# Reading a Mixed Greasy and Charged Surface on Phosphoglycolate Phosphatase

What does a small helical protein need in order to hold a surface that is greasy in one place and positively charged in the next? The target is phosphoglycolate phosphatase from Lokiarchaeum sp., an enzyme of a family that removes phosphate from 2-phosphoglycolate. The chain shown may be one domain of it.

Target sequence: MSDLTDLFKETPKVIRLLNRNNFKLGIVSTKYRFRIETILRRENILNLFEVIIGGEDVRELKPNPFGLILATKKLNLLPSDVVYIGDTTIDAETAYRAGVSFLAILSGVTLRCAFKGFQVKHFLENISAIPPLLGIE

Starting binder sequence: SYEGFSPEAREVLERLRRNRPDLFADEGRRGETPREQYRAIQAEFYRLILEADDEEAERLLRETLEDLARFQELADRYERERRRRQ

The predicted pose of the binder on its target:
């Protein structure tokens, strides 16, 4: 049970940096909310997220944008002020339907060519590329 | 005028207007493409979502999202067909 452990090495650092720069943070995932919270608590970043939408929190799963729109509302933002970050084409479709900009993370499983025909604002090799993209340190 | 809109797109717009006239606060614009019309309706929908309390927001989503999705697909189809001709 450590598929996410190697991917998370840089995640807490990036999340803390975004929070320090006053970005509002939320999670929309098909996983059970409790599992999401357990991972975030282990990394001491749970309290940095203003909203967590797990699979049991919505009646319609991705690519239905219900969860993403609800998360956006709970952050008190318009979709035009939000960026959704994901690594699947389902995530890209979800963002498109919600009217939210999408950043694709190309972390090993999904190739750039799989996103052909999807609206992707930027392709990133990993989440560590997010702060330079946003011009923060 | 909805020149170039398919009968399906007009039916969806009529249903949206009948059920949610508040989404059409931006009336009077002429010559809009289906995609431009969709973006205007979507923008107003999200303004209403932000103004609503949580219960009203969930109700708005449940009542309206299917028709918005259908209109978005029809608008995208129109744009794909237009680009194919150019």
């Amino acid at each position: 049970m450590s598929d996410l452990t190697d991917l998370f090495k840089e995640t807490p650092k990036v999340i803390r940096l975004l929070n320090r720069n006053n970005f509002k943070l939320g999670i929309v995932s098909t996983k059970y909310r409790f599992r999401i919270e357990t991972i975030l608590r282990r990394e001491n970043i749970l309290n940095l997220f203003e909203v967590i939408i797990g699979g049991e929190d919505v009646r319609e799963l991705k690519p239905n944008p219900f969860g993403l729109i609800l998360a956006t509302k709970k952050l008190n933002l318009l979709p035009s002020d939000v960026v959704y970050i994901g690594d699947t084409t389902i995530d890209a479709e979800t963002a498109y339907r919600a009217g939210v900009s999408f950043l694709a993370i190309l972390s090993g499983v999904t190739l750039r060519c799989a996103f052909k025909g999807f609206q992707v604002k930027h392709f990133l090799e990993n989440i560590s590329a997010i702060p330079p993209l946003l011009g923060i340190e | 005028s909805y020149e170039g809109f398919s009968p399906e797109a007009r039916e969806v717009l009529e249903r949206l207007r009948r059920n949610r006239p508040d989404l059409f606060a931006d009336e009077g614009r002429r010559g809009e493409t289906p995609r431009e019309q969709y973006r205007a309706i979507q923008a107003e929908f999200y303004r209403l979502i932000l103004e609503a309390d949580d219960e009203e927001a969930e109700r708005l989503l449940r009542e309206t999202l299917e028709d918005l999705a259908r209109f978005q697909e029809l608008a995208d189809r129109y744009e794909r067909e237009r680009r194919r001709r150019q």

The target's site offers nonpolar side chains (P65, F66, I69, L77, L78, P79), the aromatic Y96, and the positive charges of K73, K74 and R97. The starting binder, of 86 residues, meets them with two helices. From helix 2, Y46, I49 and L50 reach across; from helix 3 come D54, A57, L61, L65, Q72 and D76. How can one surface satisfy both grease and charge?

Each verdict on binding here rests on a predicted score for the interface, and the structures are predicted too; nothing was measured.

## 1. E58H

Following E58H, on helix 3 of the binder, how does the design compare with the starting binder in binding the target? It is predicted to bind worse, so E58 stays.

What does E58 do beforehand? Very little: it only grazes the target's L70. With H58, the model no longer places the binder with confidence, so there are no new contacts to read. The substitution removes a negative charge, but so slight a contact doesn't explain the result.

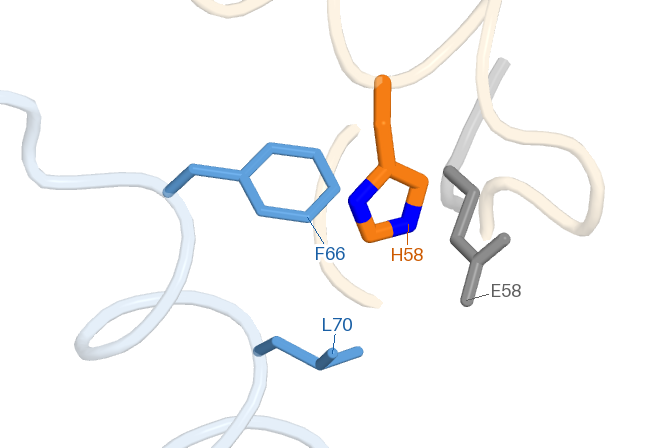
Binder substitution E58H, old side chain gray and new one orange, laid onto the earlier design's pose beside target residues F66 and L70 in blue. Only one of the repeated predictions is pictured each time, with dashes for its possible hydrogen bonds; only those that persist from model to model count as bonds in the text.

## 2. D54S

What happens to affinity for the target when D54S is introduced at the start of the binder's helix 3? Predicted affinity falls, and D54 is kept.

In the best design so far, D54 forms a salt bridge with the target's K74. Serine is polar but carries no charge, so it cannot replace that bridge. The loss of charge pairing is a likely reason, though the variant's own placement is too uncertain to show what S54 does instead.

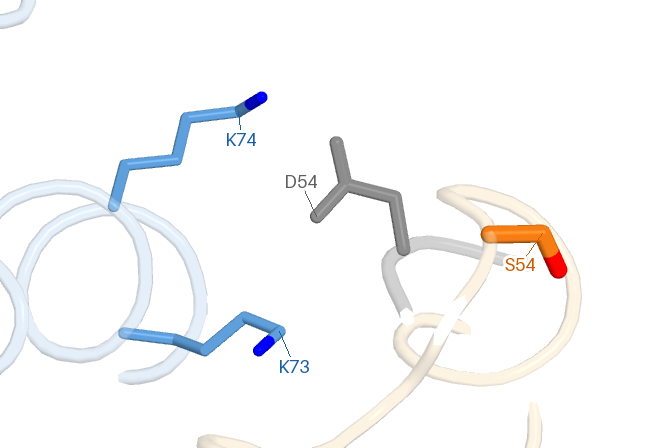
Binder substitution D54S, laid onto the earlier design's pose, with target residues K73 and K74.

## 3. R35M and Q42R

Take two substitutions on helix 2 together, R35M and Q42R. How do they affect the binder compared with the best design so far? The pair probably outperforms it, and both are carried forward.

Can we see why? Not easily. Residue 35 lies at the fringe of Y96 before and after. Residue 42 lightly touches R97 and G99 throughout, giving up A98 and gaining Y96. Q72 even loses its packing against Y96 in this model. An arginine near the target's R97 is no obvious gain in charge terms, so the contacts leave the improvement unexplained, and neither substitution can claim it alone.

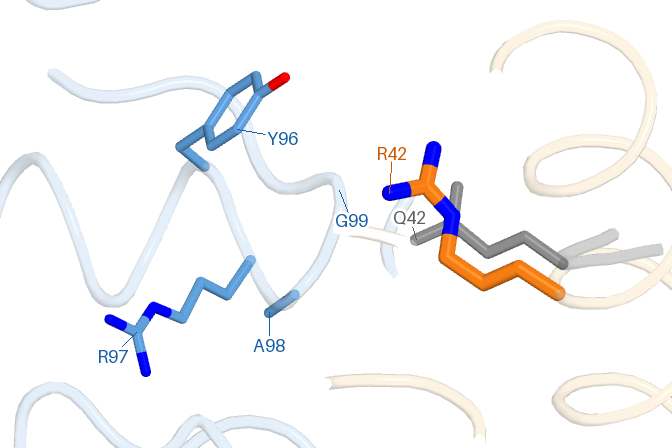
Binder substitution Q42R near target residues Y96, R97, A98 and G99.

## 4. L61I

Following L61I, in the middle of helix 3, how does the new design compare with the best design so far? It is predicted to bind better, and I61 is kept.

Leucine and isoleucine are equally greasy and differ only in shape. Both pack against the target's F66 and I69. What changes is the company: F45 now packs on I69, L50 on K73, and R62 on F66. Perhaps the altered shape lets its neighbors settle closer, though that is an inference from a single model.

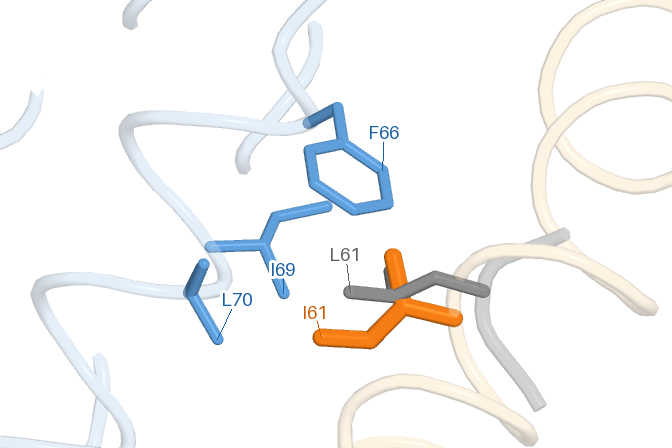
Binder substitution L61I against target residues F66, I69 and L70.

## 5. Q72S

What happens to affinity when Q72S shortens a side chain further along helix 3? Predicted affinity falls sharply, and Q72 remains.

Q72 packs against the target's Y96. S72 no longer does; it has only a marginal contact with R97. The damage spreads, too: D76 loses both its hydrogen bond to Y96 and its packing there, and L65 loses I69. Serine is probably too short to cover Y96, leaving this end of the interface poorly held.

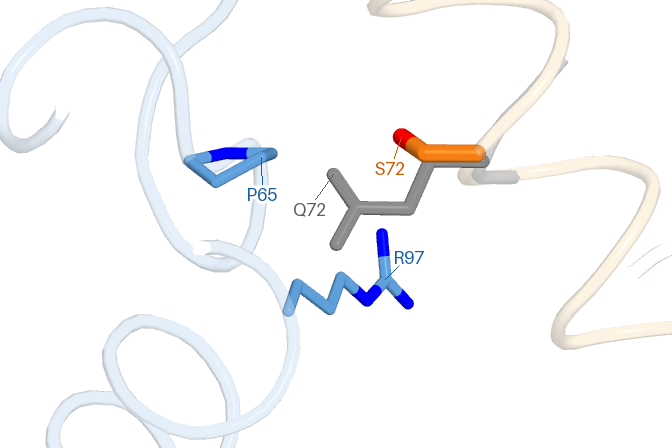
Binder substitution Q72S, with the old binder laid onto the new pose, near target residues P65 and R97.

## 6. R30S and A69L

Now pair a loop substitution, R30S, with one on helix 3, A69L. How does the result measure up? It probably outperforms the best design so far, and both substitutions are carried forward.

Residue 30 has no steady contact with the target in either form. Residue 69 is different: alanine reaches nothing steadily, while leucine packs on P65 and R97. Added nonpolar contact is a plausible reason, but the two changes arrive together. There is also a price, since F45, L50 and R62 lose the packing they gained with I61.

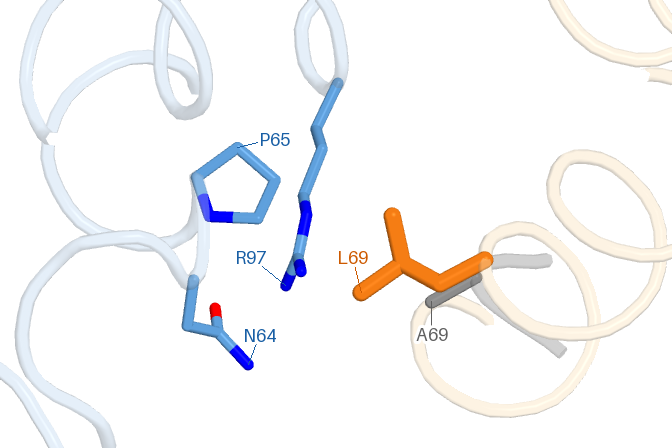
Binder substitution A69L near target residues N64, P65 and R97.

## 7. D54E

Following D54E, how does the binder compare with the best design so far in binding the target? It is predicted to bind about equally well, so D54 stays in place.

Why might this swap be tolerated? Glutamate is longer than aspartate but carries the same negative charge, and the salt bridge with the target's K74 survives. Set beside D54S, this suggests that the charge matters more here than the exact length.

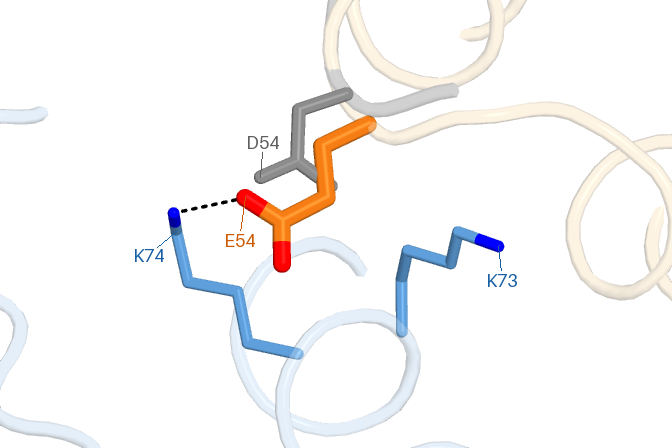
Binder substitution D54E facing target residues K73 and K74.

## 8. L65Y and L69F

What happens to affinity when two helix 3 leucines become aromatic, as L65Y and L69F? Predicted affinity falls, and both leucines are retained.

L65 packs on P65, F66 and I69 of the target. Y65 keeps P65 but turns to N64 and R97, adding a hydrogen bond to R97. F69 trades P65 for Y96 and keeps R97. Elsewhere, F45 regains I69 and L50 regains its packing on K73, while L50's backbone hydrogen bond to K73 disappears. The likely cost is lost nonpolar contact with F66 and I69, which the new hydrogen bond doesn't repay. The pair can't be separated.

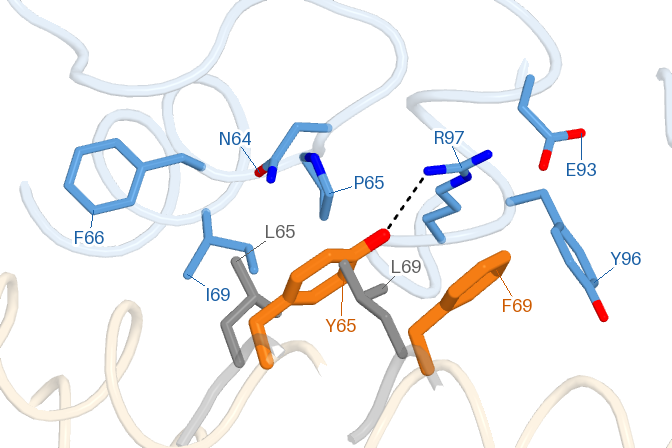
Binder substitutions L65Y and L69F near target residues N64, P65, F66, I69, E93, Y96 and R97.

## 9. Q72R

How does Q72R, a longer and positively charged side chain on helix 3, affect the binder? It probably underperforms the best design so far by a wide margin, and Q72 is kept.

In the best design so far, the side chain of Q72 hydrogen-bonds to the backbone of the target's Y96 and packs on that residue. R72 still packs there, but the hydrogen bond is gone, and its positive charge sits close to the target's R97. Repulsion between like charges is a reasonable explanation. Packing on Y96 is evidently not enough by itself.

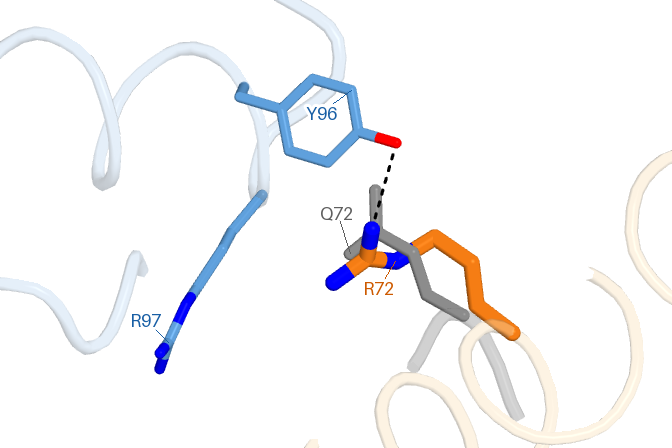
Binder substitution Q72R near target residues Y96 and R97.

## 10. Y46R and D54I

Following Y46R on helix 2 and D54I on helix 3, how does the design compare with the best design so far? It is predicted to bind far worse, and neither substitution is kept.

Consider what is given up. Y46 packs on I69 and P79, and its side chain hydrogen-bonds to the backbone of A98. D54 holds its salt bridge with K74. Isoleucine cannot make that bridge, and arginine brings charge to a largely nonpolar spot. Both are plausible causes, but the variant's placement is uncertain and the blame can't be divided.

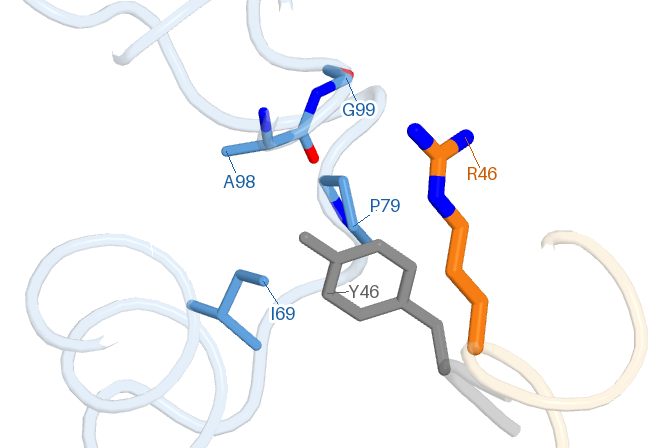
Binder substitution Y46R near target residues I69, P79, A98 and G99.

## 11. L65F and L69E

What happens to affinity when L65F and L69E are introduced together on helix 3? Predicted affinity falls steeply, and the two leucines stay.

L65 covers P65, F66 and I69, while L69 packs on P65 and R97. One might hope that E69 would pair with the positive R97, yet the model finds no dependable arrangement in which to see it. A charged side chain probably suits the contact with P65 poorly. How much F65 contributes to the loss remains unknown.

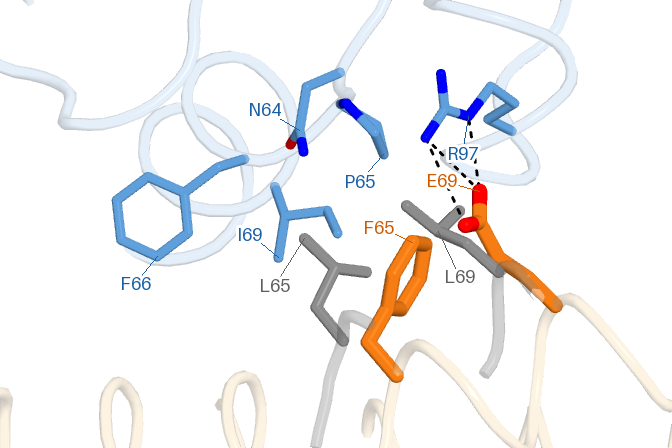
Binder substitutions L65F and L69E near target residues N64, P65, F66, I69 and R97.

## 12. Y38H and E58Q

Consider Y38H on helix 2 with E58Q on helix 3. How does the pair affect the binder? It probably falls far short of the best design so far, and both original residues remain.

Y38 only brushes the target's R97, while E58 now packs on F66. Neither contact looks large enough to account for such a drop, and the variant's pose is too unsure to help. Glutamine keeps nearly the size of glutamate but loses its charge; whether that matters here, the contacts don't say.

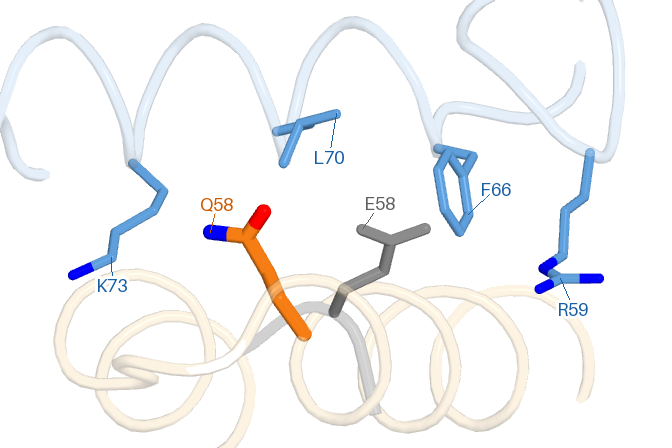
Binder substitution E58Q, laid onto the earlier design's pose, near target residues R59, F66, L70 and K73.

## 13. I49M and L65R

Following I49M on helix 2 and L65R on helix 3, how does the binder compare with the best design so far? It is predicted to bind far worse, so I49 and L65 are kept.

I49 packs on the target's K73 and also bonds to it through its own backbone. L65 sits against P65, F66 and I69. Putting a positive charge among those nonpolar side chains is a likely source of trouble, though I49M comes along with it and the new interface isn't reliably modelled.

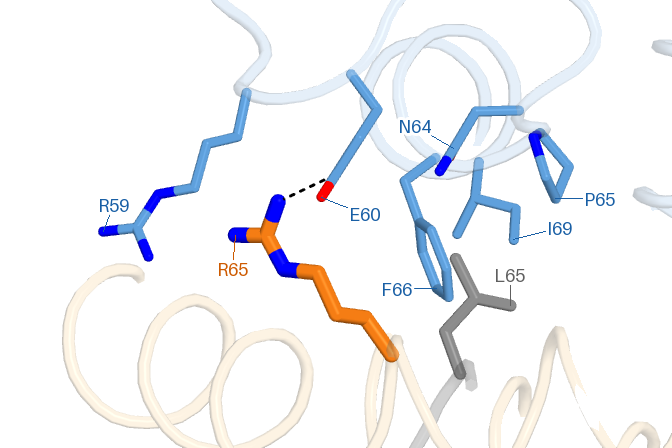
Binder substitution L65R near target residues R59, E60, N64, P65, F66 and I69.

## 14. A57F and L65Y

What happens to affinity when helix 3 receives two bulkier side chains, A57F and L65Y? Predicted affinity falls sharply, and neither is carried forward.

F57 keeps A57's packing on K73 and adds L70. Y65 holds P65 and I69 but loses F66. Meanwhile, L50 loses its backbone hydrogen bond to K73, and L69 loses P65. The added bulk may push neighbors out of position, so that one new contact costs several old ones. Which substitution does more harm is unresolved.

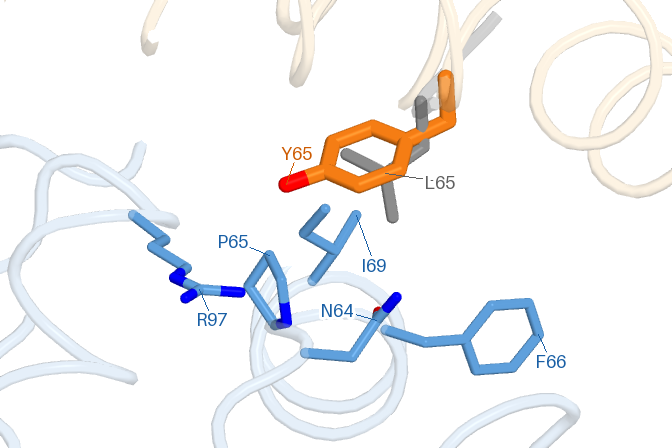
Binder substitution L65Y near target residues N64, P65, F66, I69 and R97.

## 15. L69K

How does L69K, on its own, affect this binder? It probably underperforms the best design so far by a large margin, and L69 stays.

Here is a single change at a position that packs on P65 and R97. Lysine brings a positive charge toward the target's positive R97, so repulsion is a natural inference. The modelled pose is not firm enough to show where K69 actually goes.

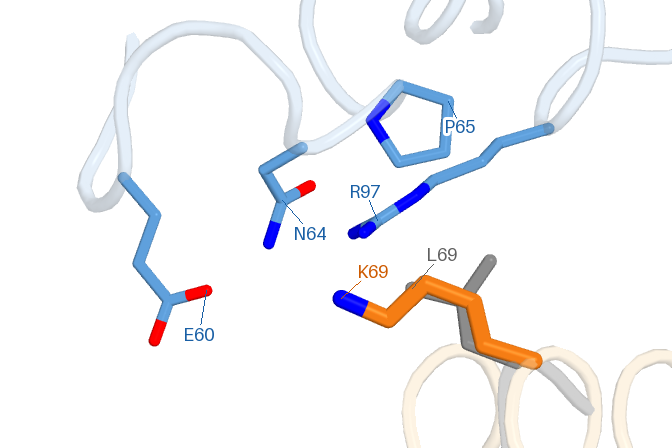
Binder substitution L69K near target residues E60, N64, P65 and R97.

## 16. L69T

Following L69T, with no charge involved, how does the binder compare with the best design so far? It is predicted to bind worse, and leucine is again retained.

T69 still packs on R97 but no longer on P65. F45 picks up packing on I69, which doesn't rescue the design. Threonine is smaller and more polar than leucine, so lost nonpolar contact with P65 is the likely reason.

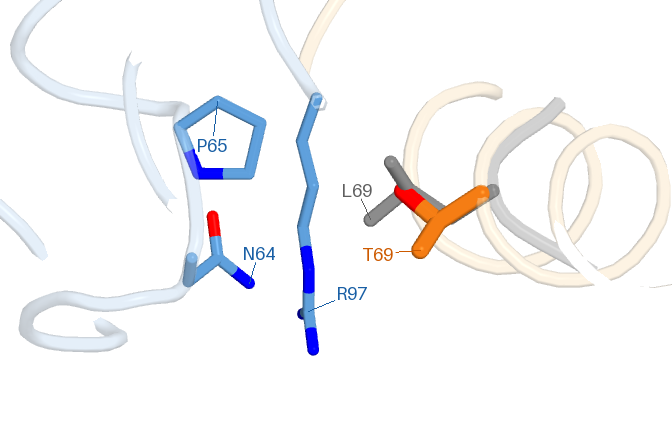
Binder substitution L69T near target residues N64, P65 and R97.

## 17. A43R

What happens to affinity when A43R is introduced on helix 2? Predicted affinity rises, and R43 is carried forward.

Does R43 grip the target? No: neither alanine nor arginine makes a steady contact there. The one recorded gain is F45 packing on I69, and that same gain accompanied the weaker L69T design. The contacts therefore don't explain this improvement. Any effect of R43 would have to be indirect.

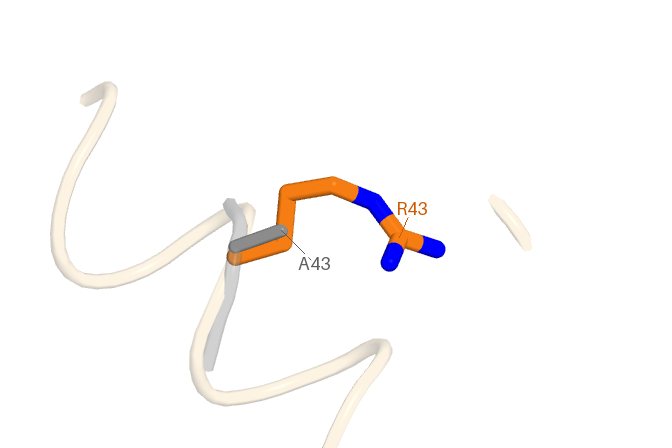
Binder substitution A43R, with no target residue close enough to be drawn.

## 18. F45W

How does F45W, two positions along the same helix, affect the binder? It probably outperforms the best design so far, and W45 is kept.

Both side chains are aromatic, and both pack on the target's I69. Tryptophan is larger, so it may cover more of that nonpolar surface. The list of partners itself doesn't change.

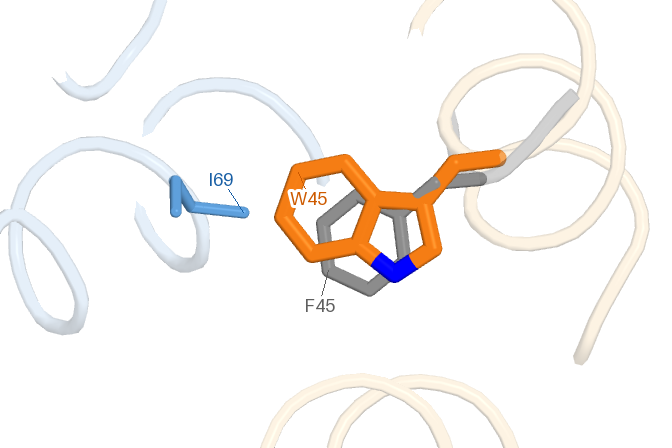
Binder substitution F45W against target residue I69.

## 19. I61L and D76E

Finally, take I61L with D76E, both on helix 3. How does the design compare with the best design so far? It is predicted to bind far worse, and I61 and D76 remain.

The puzzle is that both new residues keep their own contacts: L61 packs on F66 and I69, and E76 still hydrogen-bonds to Y96 and packs on it. The losses fall on neighbors. D54 loses its salt bridge with K74, L65 loses I69, and Q72 loses its hydrogen bond to the backbone of Y96. Small changes in shape and length may shift the helix, but neither can be singled out.

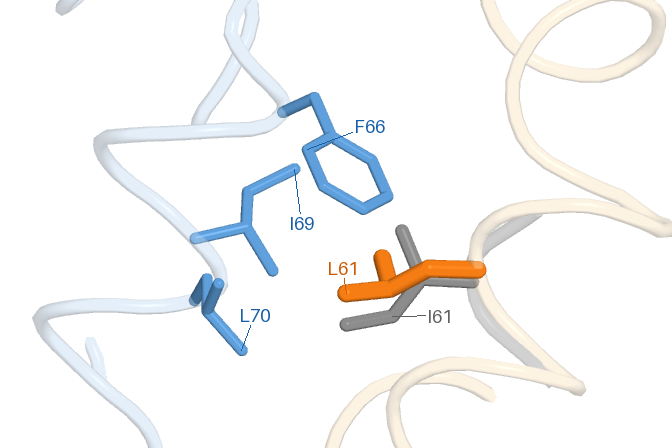
Binder substitution I61L against target residues F66, I69 and L70.

## The best design overall

The design with F45W is the best overall, and is predicted to bind far better than the starting binder. It carries R30S, R35M, Q42R, A43R, F45W, L61I and A69L.

Final binder sequence: SYEGFSPEAREVLERLRRNRPDLFADEGRSGETPMEQYRAIRREWYRLILEADDEEAERLIRETLEDLLRFQELADRYERERRRRQ

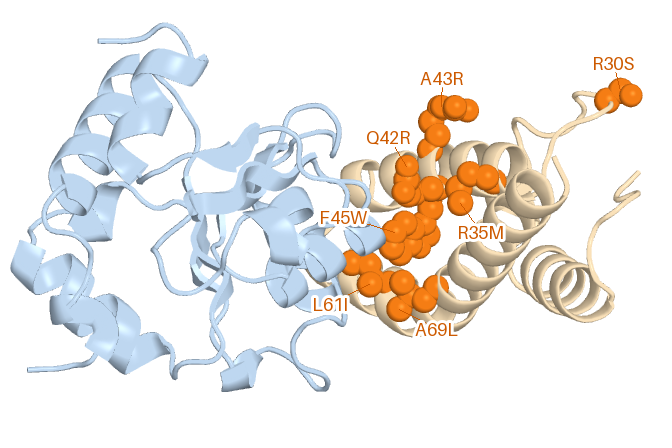
The whole final complex, target in pale blue and binder in pale orange, with side chains that differ from the start shown as orange spheres.

## What this target wants from a binder

Where does the interface live? On helix 3, the predictions favor a nonpolar strip against P65, F66 and I69. Isoleucine at 61 and leucine at 65 and 69 serve it best among the residues tried. Position 69 gives the clearest lesson: lysine and threonine each weaken the prediction alone. At 65, tyrosine, phenylalanine and arginine appear only in losing pairs, so the case for leucine is strong but not isolated.

At 54, the predictions favor a negative charge facing K74; aspartate and glutamate do equally well, and serine does worse. At 72, glutamine suits Y96, while serine loses its packing and arginine its hydrogen bond. D76 supports the same corner, though its replacement was tried only alongside another change.

On helix 2, a large aromatic at 45 is favored against I69. Y46, I49 and L50 link the binder to I69, P79, A98, K73 and the L77–L78 loop. Y46 and I49 were changed only in pairs, and L50 never, so their importance is inferred from contacts.

What should be avoided? Above all, positive charge near R97 from helix 3, and probably charge within the nonpolar strip. Extra bulk at 57 and 65 also looks unwise. And some caution is due: the gains with R43, and with M35 and R42, have no clear explanation in the contacts, so they are better treated as observations than as rules.